# Mutating a minibinder against Legionella chloroperoxidase

Target, chloroperoxidase from Legionella (possibly one domain): MRTISSHETSLLTTSFGNVSLSQANVASPITLLFLHGHCTNKTFFHKQMDAPIFTAYRRIALDLPGYGESPPPFNSQHSYNFPGFAEIVAEVVEQLSINQLIIVGWSLGGHVALELIPRLEQLLGLIITGTPPIEVSSLGLTEGFKVLAPEILQCFGKKDLTLKEAQLLAQVSGYDYSQEKQFLVDAILHTDNDVRLIYPQSITEKIGLNQKKIVATWEKPIAVIAGGQDIAINYHYVKGLEFRNLWQQKIHFIANAGHAVILEQPDAFNDLVSQFIADLDIFNN

Starting binder: MITKEELLDRLVKYVKEKYDYDNASQKILMYFYISEKLDEYNEDYGTDLDKEEVFDYVVSKIK

Computed backbone of the complex, before any changes:
Amino acid sequence: MRTISSHETSLLTTSFGNVSLSQANVASPITLLFLHGHCTNKTFFHKQMDAPIFTAYRRIALDLPGYGESPPPFNSQHSYNFPGFAEIVAEVVEQLSINQLIIVGWSLGGHVALELIPRLEQLLGLIITGTPPIEVSSLGLTEGFKVLAPEILQCFGKKDLTLKEAQLLAQVSGYDYSQEKQFLVDAILHTDNDVRLIYPQSITEKIGLNQKKIVATWEKPIAVIAGGQDIAINYHYVKGLEFRNLWQQKIHFIANAGHAVILEQPDAFNDLVSQFIADLDIFNN
Amino acid sequence: MITKEELLDRLVKYVKEKYDYDNASQKILMYFYISEKLDEYNEDYGTDLDKEEVFDYVVSKIK
Repeated sequence: MRTISSHETSLLTTSFGNVSLSQANVASPITLLFLHGHCTNKTFFHKQMDAPIFTAYRRIALDLPGYGESPPPFNSQHSYNFPGFAEIVAEVVEQLSINQLIIVGWSLGGHVALELIPRLEQLLGLIITGTPPIEVSSLGLTEGFKVLAPEILQCFGKKDLTLKEAQLLAQVSGYDYSQEKQFLVDAILHTDNDVRLIYPQSITEKIGLNQKKIVATWEKPIAVIAGGQDIAINYHYVKGLEFRNLWQQKIHFIANAGHAVILEQPDAFNDLVSQFIADLDIFNN
Repeated sequence: MITKEELLDRLVKYVKEKYDYDNASQKILMYFYISEKLDEYNEDYGTDLDKEEVFDYVVSKIK
């Protein structure tokens, strides 16, 4: 083996399930926590975890229960929803003694991050990408998300996926698969079958906080970074939302990127994240 | 020219035949379909019919 990662991977026990996480630079007082999207996992943040621009920070990427290397939670019906994921992540944050936290949430991970806002006093700022803040409901889905091709949308909420269906679902990310297309398809197929059923159902059952209200009232900064070619998110809707503290009072669009900005244009994304952290002015106070 | 009542009757008929309301993914599809048709109607006729009211009406007719 010629090269090894500087990250350490471990399995952390919580009250509701076990969580696999990778971290680096544990001694840093400032933590960047990366939360992945549906049917993906922590390795999708490798362009952030390994980025030289972030080496000064404690960096954590975790697998939500039922994704990647994290086993299903102890009670899937309890945990496979935004509050359920959030309570597990909050317990991880407390167990790791994190006192100054910035979350980067991608898609599902952004919704979980919004749920974390009332749970974590340590949270200094939030970056969301591929995440429309919604009132959690079927109506909220129609407001925050674009109309996808019916054959793709039918895979959302389907418990058992064929290979072909996983390939259709992978198109939502917008990630260029010319060299790594099996990577995303494999992640979809490794996702717990029950989360694909229970998590979408939880949205139709209105299980979760009103994220529109959260972003309208939370005083700390939220950055919205978006792929200019994202086929899944209705950014016209997001532009219409009231934010108490939207970073630089705009959505930062990255051209030539779709839903998976973190992989498609990692340098541009990382530069914006670095600028966001600098604007928090943590070191001068 | 299609009235609001005619639109609602067409929506109820279509979604009742097309979608299984007890299936999460088809329920989501149903809401996206209704939302799209309502947007088209509002644009075509210069109206502002409310999505939540239309969703509630259609659901009341298919249960």

All structures and binding changes described here are computed predictions, not measurements.

## 1. Leu29→Ile

Q: Leu29, in the binder's second helix, touches target Pro150, Leu153 and Gln154. Should Leu29→Ile bind worse than the starting design?

A: No, it is predicted to bind better and becomes the running best. Ile29 keeps target Leu153 and Gln154 but leaves Pro150, and binder Ile28 loses target Phe156. These losses do not explain the gain.

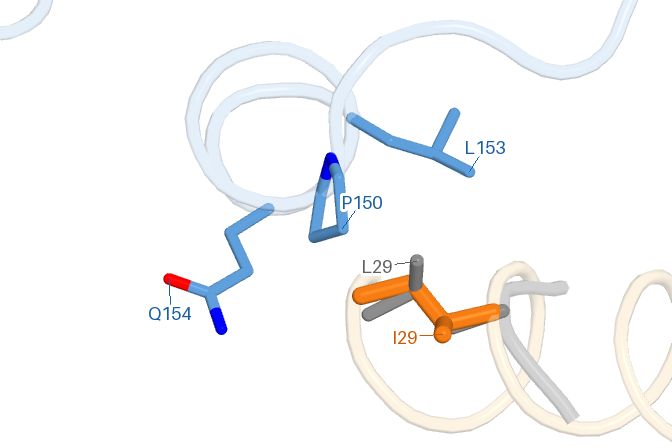
Leu29→Ile (old side chain gray, new orange) with target Pro150, Leu153 and Gln154 (blue). The close-ups each come from a single predicted structure, whose polar contacts are dashed; the text counts only contacts that most of the models share.

## 2. Gln26→His/Ile29→Gln/Glu52→Ser

Q: Binder Gln26 has no lasting target contact, Ile29 touches target Leu153 and Gln154, and Glu52 forms a salt bridge with target Lys206. Could Gln26→His/Ile29→Gln/Glu52→Ser boost binding?

A: Yes, predicted binding rises, and all three mutations carry forward. Gln29 keeps both partners, while Ser52 loses the bridge and only grazes target Leu139. Binder Ile28 and Glu36 gain target Thr204 and Val147, respectively. No single mutation can take the credit.

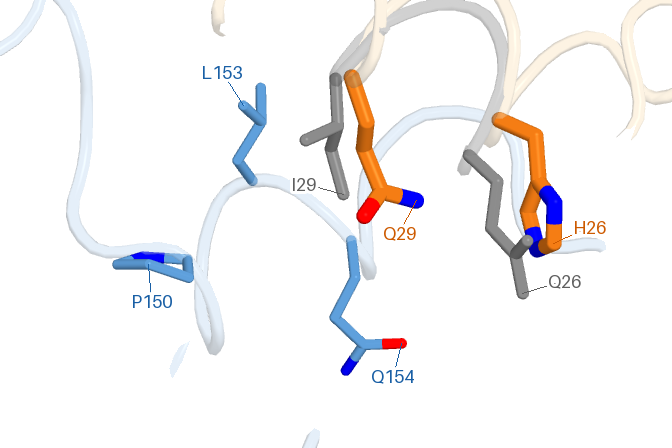
Ile29→Gln/Gln26→His with target Pro150, Leu153 and Gln154.

## 3. His26→Gln/Gln29→Met/Lys61→Glu

Q: Binder Gln29 rests against target Leu153 and Gln154, while His26 and Lys61 lack stable target partners. Does His26→Gln/Gln29→Met/Lys61→Glu bind less or more tightly than the running best?

A: Less tightly, by prediction. Met29 keeps the same partners, but binder Ser25 loses a hydrogen bond to target Phe156's backbone, and Glu36 leaves target Val147. Those losses may contribute.

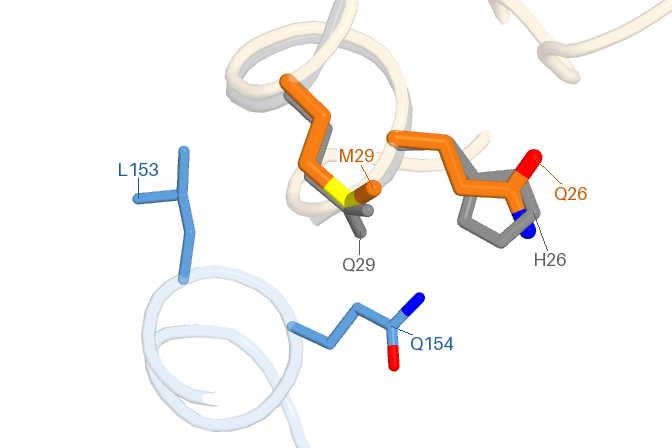
Gln29→Met/His26→Gln with target Leu153 and Gln154.

## 4. Phe32→Val

Q: Binder Phe32 nestles among target Leu141, Thr142, Phe145, Val147 and Leu153. Does Phe32→Val help or hurt?

A: It hurts predicted binding badly. Val32 reaches only target Val147 and Leu153, and is probably too small to cover this largely hydrophobic patch.

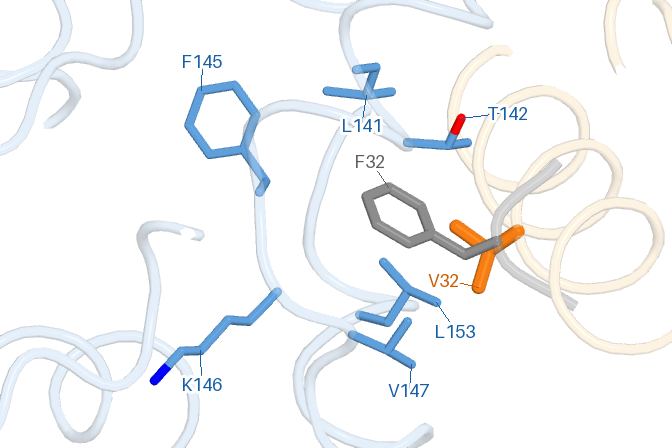
Phe32→Val with target Leu141, Thr142, Phe145, Val147 and Leu153.

## 5. Ile28→Gln

Q: Binder Ile28, a helical turn from Phe32, touches target Leu141, Phe156 and Thr204. What happens with Ile28→Gln?

A: Predicted binding deteriorates. Gln28 retains only target Leu141, and binder Glu36 loses target Val147. A polar amide probably suits these mostly oily neighbors poorly.

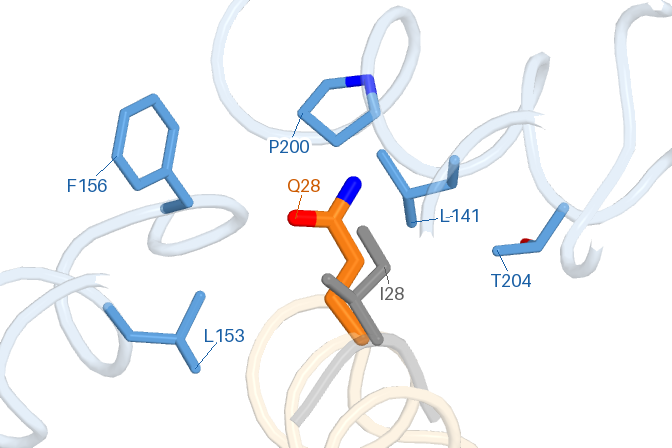
Ile28→Gln with target Leu141, Phe156 and Thr204.

## 6. Phe55→Trp

Q: Phe55, in the binder's third helix, leans on target Leu139. Should Phe55→Trp bind worse than the running best?

A: Yes, it is predicted to bind far worse. Trp55 holds no consistent target contact, suggesting that the larger ring cannot settle where phenylalanine does.

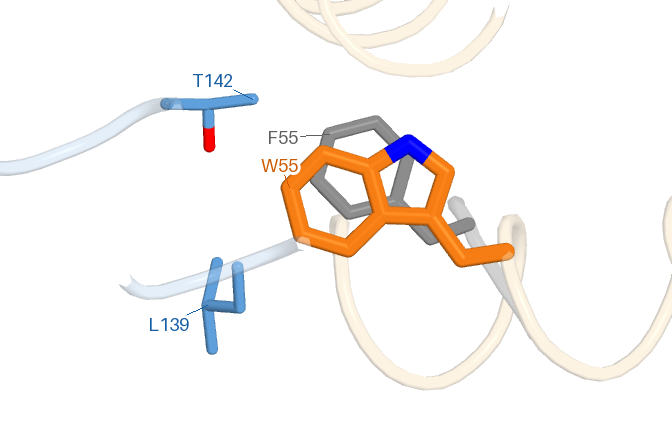
Phe55→Trp with target Leu139 and Thr142.

## 7. Ile28→Val/Tyr31→Phe/Phe55→Leu

Q: Binder Ile28 meets target Leu141, Phe156 and Thr204, Tyr31 meets target Ser138, and Phe55 meets target Leu139. Could Ile28→Val/Tyr31→Phe/Phe55→Leu strengthen binding?

A: No, it is expected to weaken it. Phe31 keeps target Ser138, but Val28 loses target Thr204 and Leu55 merely brushes target Leu139. The smaller side chains may loosen the fit.

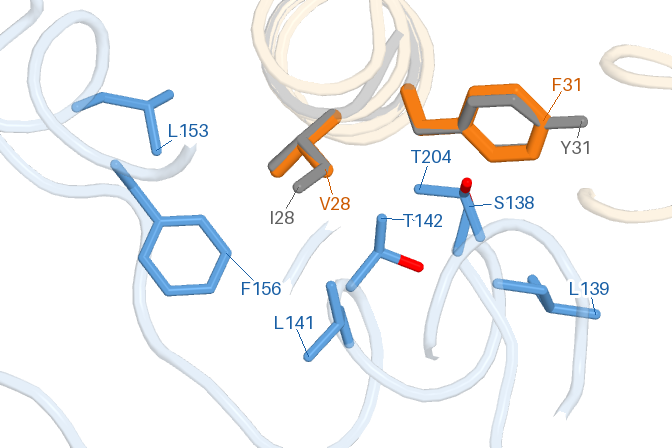
Ile28→Val/Tyr31→Phe with target Ser138, Leu141, Phe156 and Thr204.

## 8. Ala24→Ser/Ile28→Asn

Q: Binder Ala24 touches target Gln201, and Ile28 touches target Leu141, Phe156 and Thr204. Does Ala24→Ser/Ile28→Asn bind less or more tightly?

A: Far less tightly, as modelled. Ser24 adds target Gly157 and a hydrogen bond to target Leu197's backbone, but Asn28 retains only target Phe156. Lost hydrophobic packing at position 28 plausibly outweighs the new contacts.

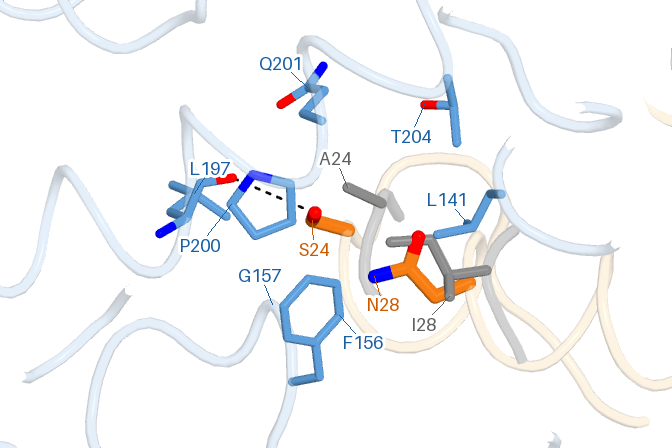
Ile28→Asn/Ala24→Ser with target Leu141, Phe156, Leu197 and Gln201.

## 9. Ala24→Ser/Ser35→Gln

Q: Binder Ala24 and Ser35 sit against target Gln201 and Thr142, respectively. Does Ala24→Ser/Ser35→Gln help or hurt?

A: It hurts, according to the prediction. Both positions keep their partners, so the contacts leave the decline unexplained.

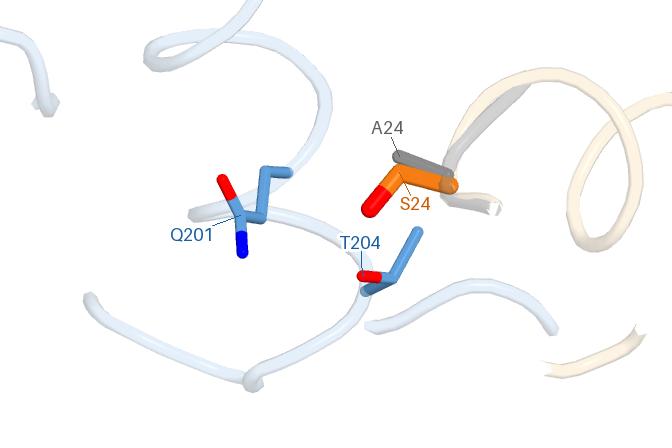
Ala24→Ser with target Gln201 and Thr204.

## 10. Lys27→Arg/Ile28→Gln/Phe32→Tyr

Q: Binder Lys27 touches target Thr204, while Ile28 and Phe32 cover the patch around target Leu141, Phe145 and Phe156. What happens with Lys27→Arg/Ile28→Gln/Phe32→Tyr?

A: Predicted binding deteriorates sharply, and the binder cannot be placed reliably. Gln28 is already unfavorable alone, and tyrosine's hydroxyl may add unwelcome polarity, but there are no trustworthy contacts to check.

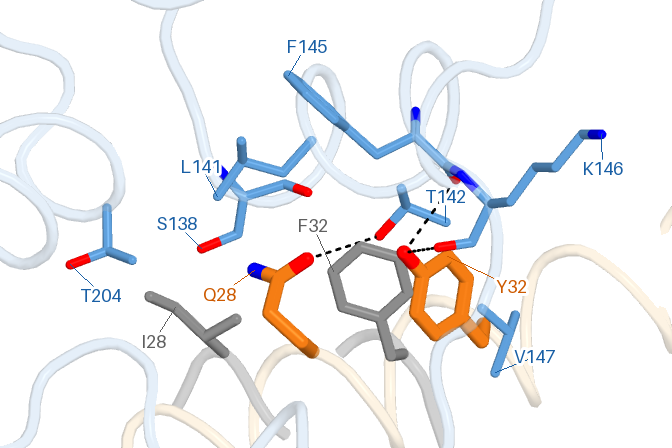
Phe32→Tyr/Ile28→Gln with target Leu141, Phe145, Val147 and Thr204.

## 11. Ala24→Ile/Asp44→Asn

Q: Binder Ala24 touches only target Gln201, and Asp44 has no regular target partner. Should Ala24→Ile/Asp44→Asn bind worse than the running best?

A: No, this variant is predicted to bind better and becomes the running best. Ile24 spans target Gly157, Pro200 and Gln201. Binder Ser25 shifts its hydrogen bond from the target backbone at Phe156 to Leu153, and binder Ile28 trades target Thr204 for Leu153. Added nonpolar packing at position 24 is the likelier cause, though neither mutation is tested alone.

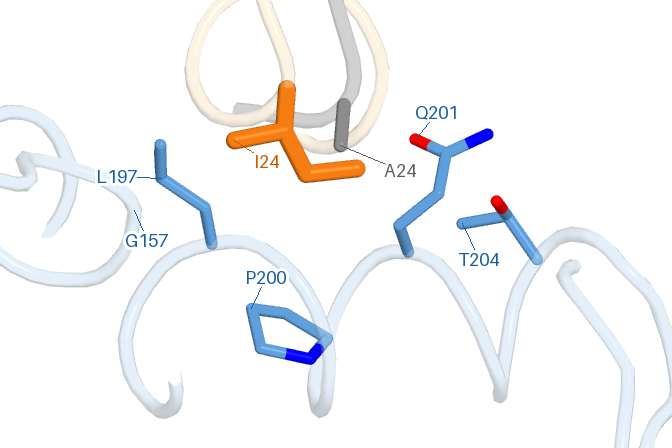
Ala24→Ile with target Gly157, Pro200 and Gln201.

## 12. Ile24→Gly/Ser25→Tyr/Phe55→Leu

Q: Binder Ile24 contacts target Gly157, Pro200 and Gln201, Ser25 engages target Leu153 and Gln154, and Phe55 covers target Ser138 and Leu139. Could Ile24→Gly/Ser25→Tyr/Phe55→Leu boost binding?

A: No, predicted binding falls steeply, and no dependable bound arrangement emerges. Glycine may sacrifice packing and helix stability, tyrosine may crowd the target backbone, and leucine may reach too little.

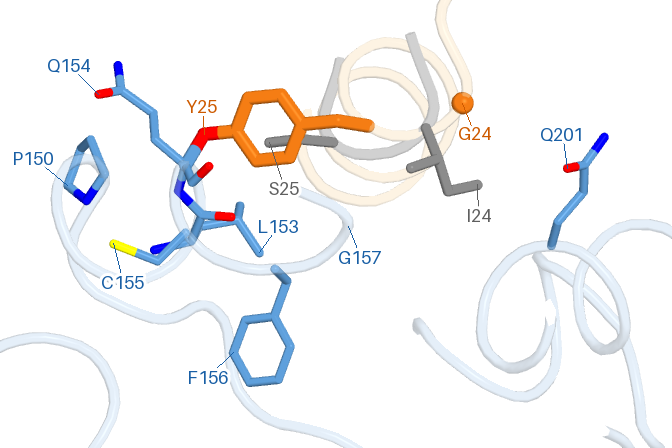
Ser25→Tyr/Ile24→Gly with target Leu153, Gln154, Gly157 and Gln201.

## 13. Ile24→Arg

Q: Binder Ile24 lies against target Gly157, Pro200 and Gln201. Does Ile24→Arg bind less or more tightly?

A: Much less tightly, by prediction. Arg24 touches target Leu197 and Gln201, binder Ser25 loses its hydrogen bond, and Lys27 leaves target Thr204. The long, charged side chain probably unsettles this end of the helix.

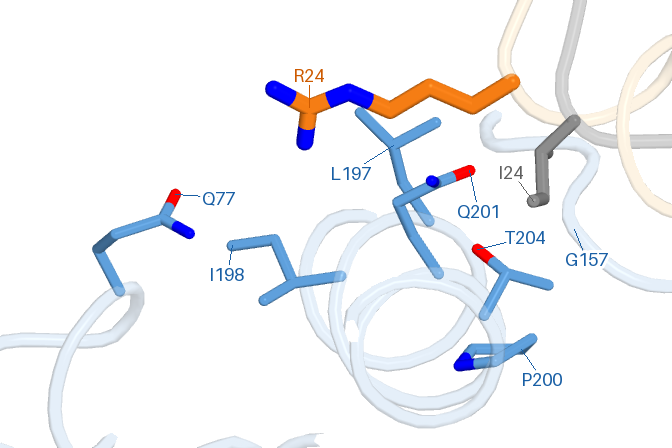
Ile24→Arg with target Gly157, Leu197, Pro200 and Gln201.

## 14. Gln29→Leu/Lys51→Val

Q: Binder Gln29 and Lys51 touch target Leu153 and Leu139, respectively. Does Gln29→Leu/Lys51→Val help or hurt?

A: It hurts predicted binding greatly, although Leu29 adds target Pro150 and Gln154, and Val51 keeps its partner. Binder Ile24 loses target Gly157, Phe32 loses target Lys146, and Ser25 switches its hydrogen bonding to the backbone of target Phe156 and Gly157. Leucine may seat the helix less well, consistent with variant 1, but Val51 could also be responsible.

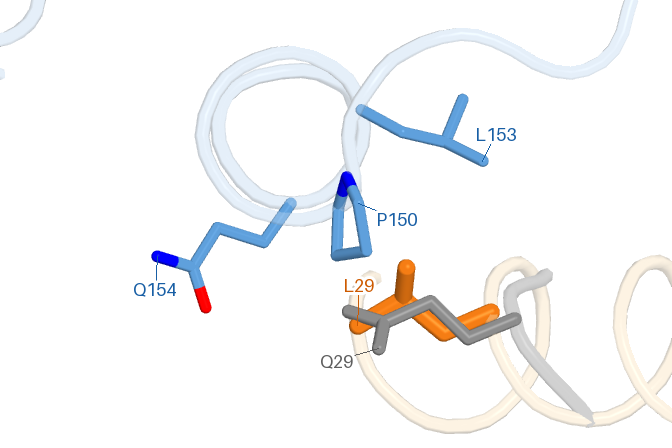
Gln29→Leu with target Pro150, Leu153 and Gln154.

## 15. Ser25→Gly

Q: Binder Ser25 hydrogen-bonds to the target backbone at Leu153 and touches Gln154. What happens with Ser25→Gly?

A: Predicted binding stays about level, so the running best keeps serine. Gly25 only skims target Leu153 and Gly157, suggesting that this hydrogen bond is dispensable.

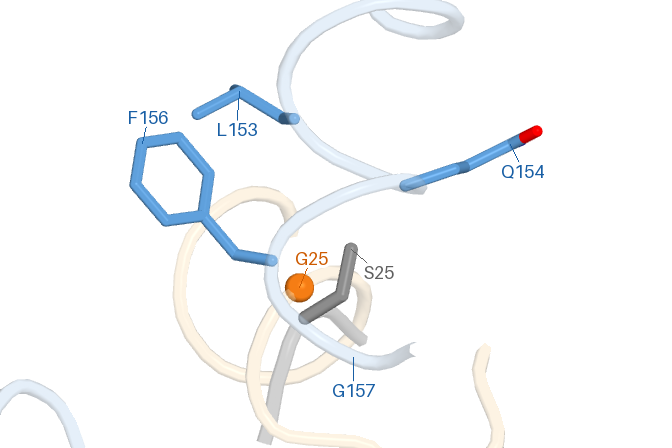
Ser25→Gly with target Leu153, Gln154 and Gly157.

## What this target wants

The overall best is variant 11, predicted to bind far better than the start, with a confidently modelled interface. It carries Ala24→Ile/Gln26→His/Leu29→Gln/Asp44→Asn/Glu52→Ser.

Final binder: MITKEELLDRLVKYVKEKYDYDNISHKIQMYFYISEKLDEYNENYGTDLDKSEVFDYVVSKIK

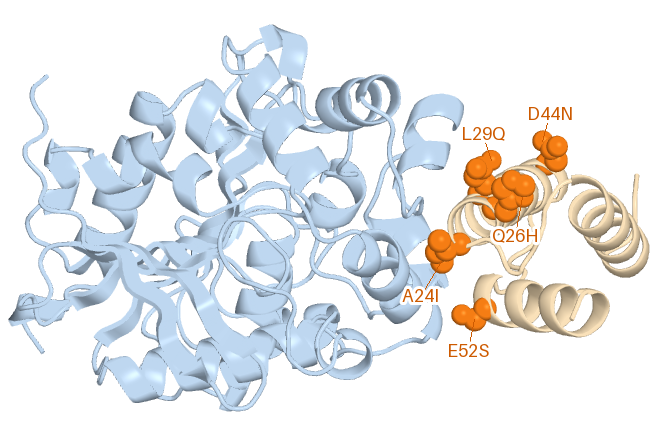
The final complex, with the target pale blue, the binder pale orange and side chains changed from the start as orange spheres.

The predictions favor a hydrophobic stripe along the binder's second helix: Ile24 against target Gly157, Pro200 and Gln201, Ile28 against target Leu141, Leu153 and Phe156, and the broad ring of Phe32 against target Thr142 and the Phe145 to Val147 loop. On the third helix, they favor Phe55 over target Ser138 and Leu139. Beside the stripe, binder position 25 accepts a small serine or glycine, while position 29 appears to suit glutamine, though that evidence comes from combined mutations.

They disfavor arginine at binder position 24, polar amides at 28, leucine at 29, shrinking to valine at 32 and enlarging to tryptophan at 55. Extra contacts alone do not guarantee better predicted binding.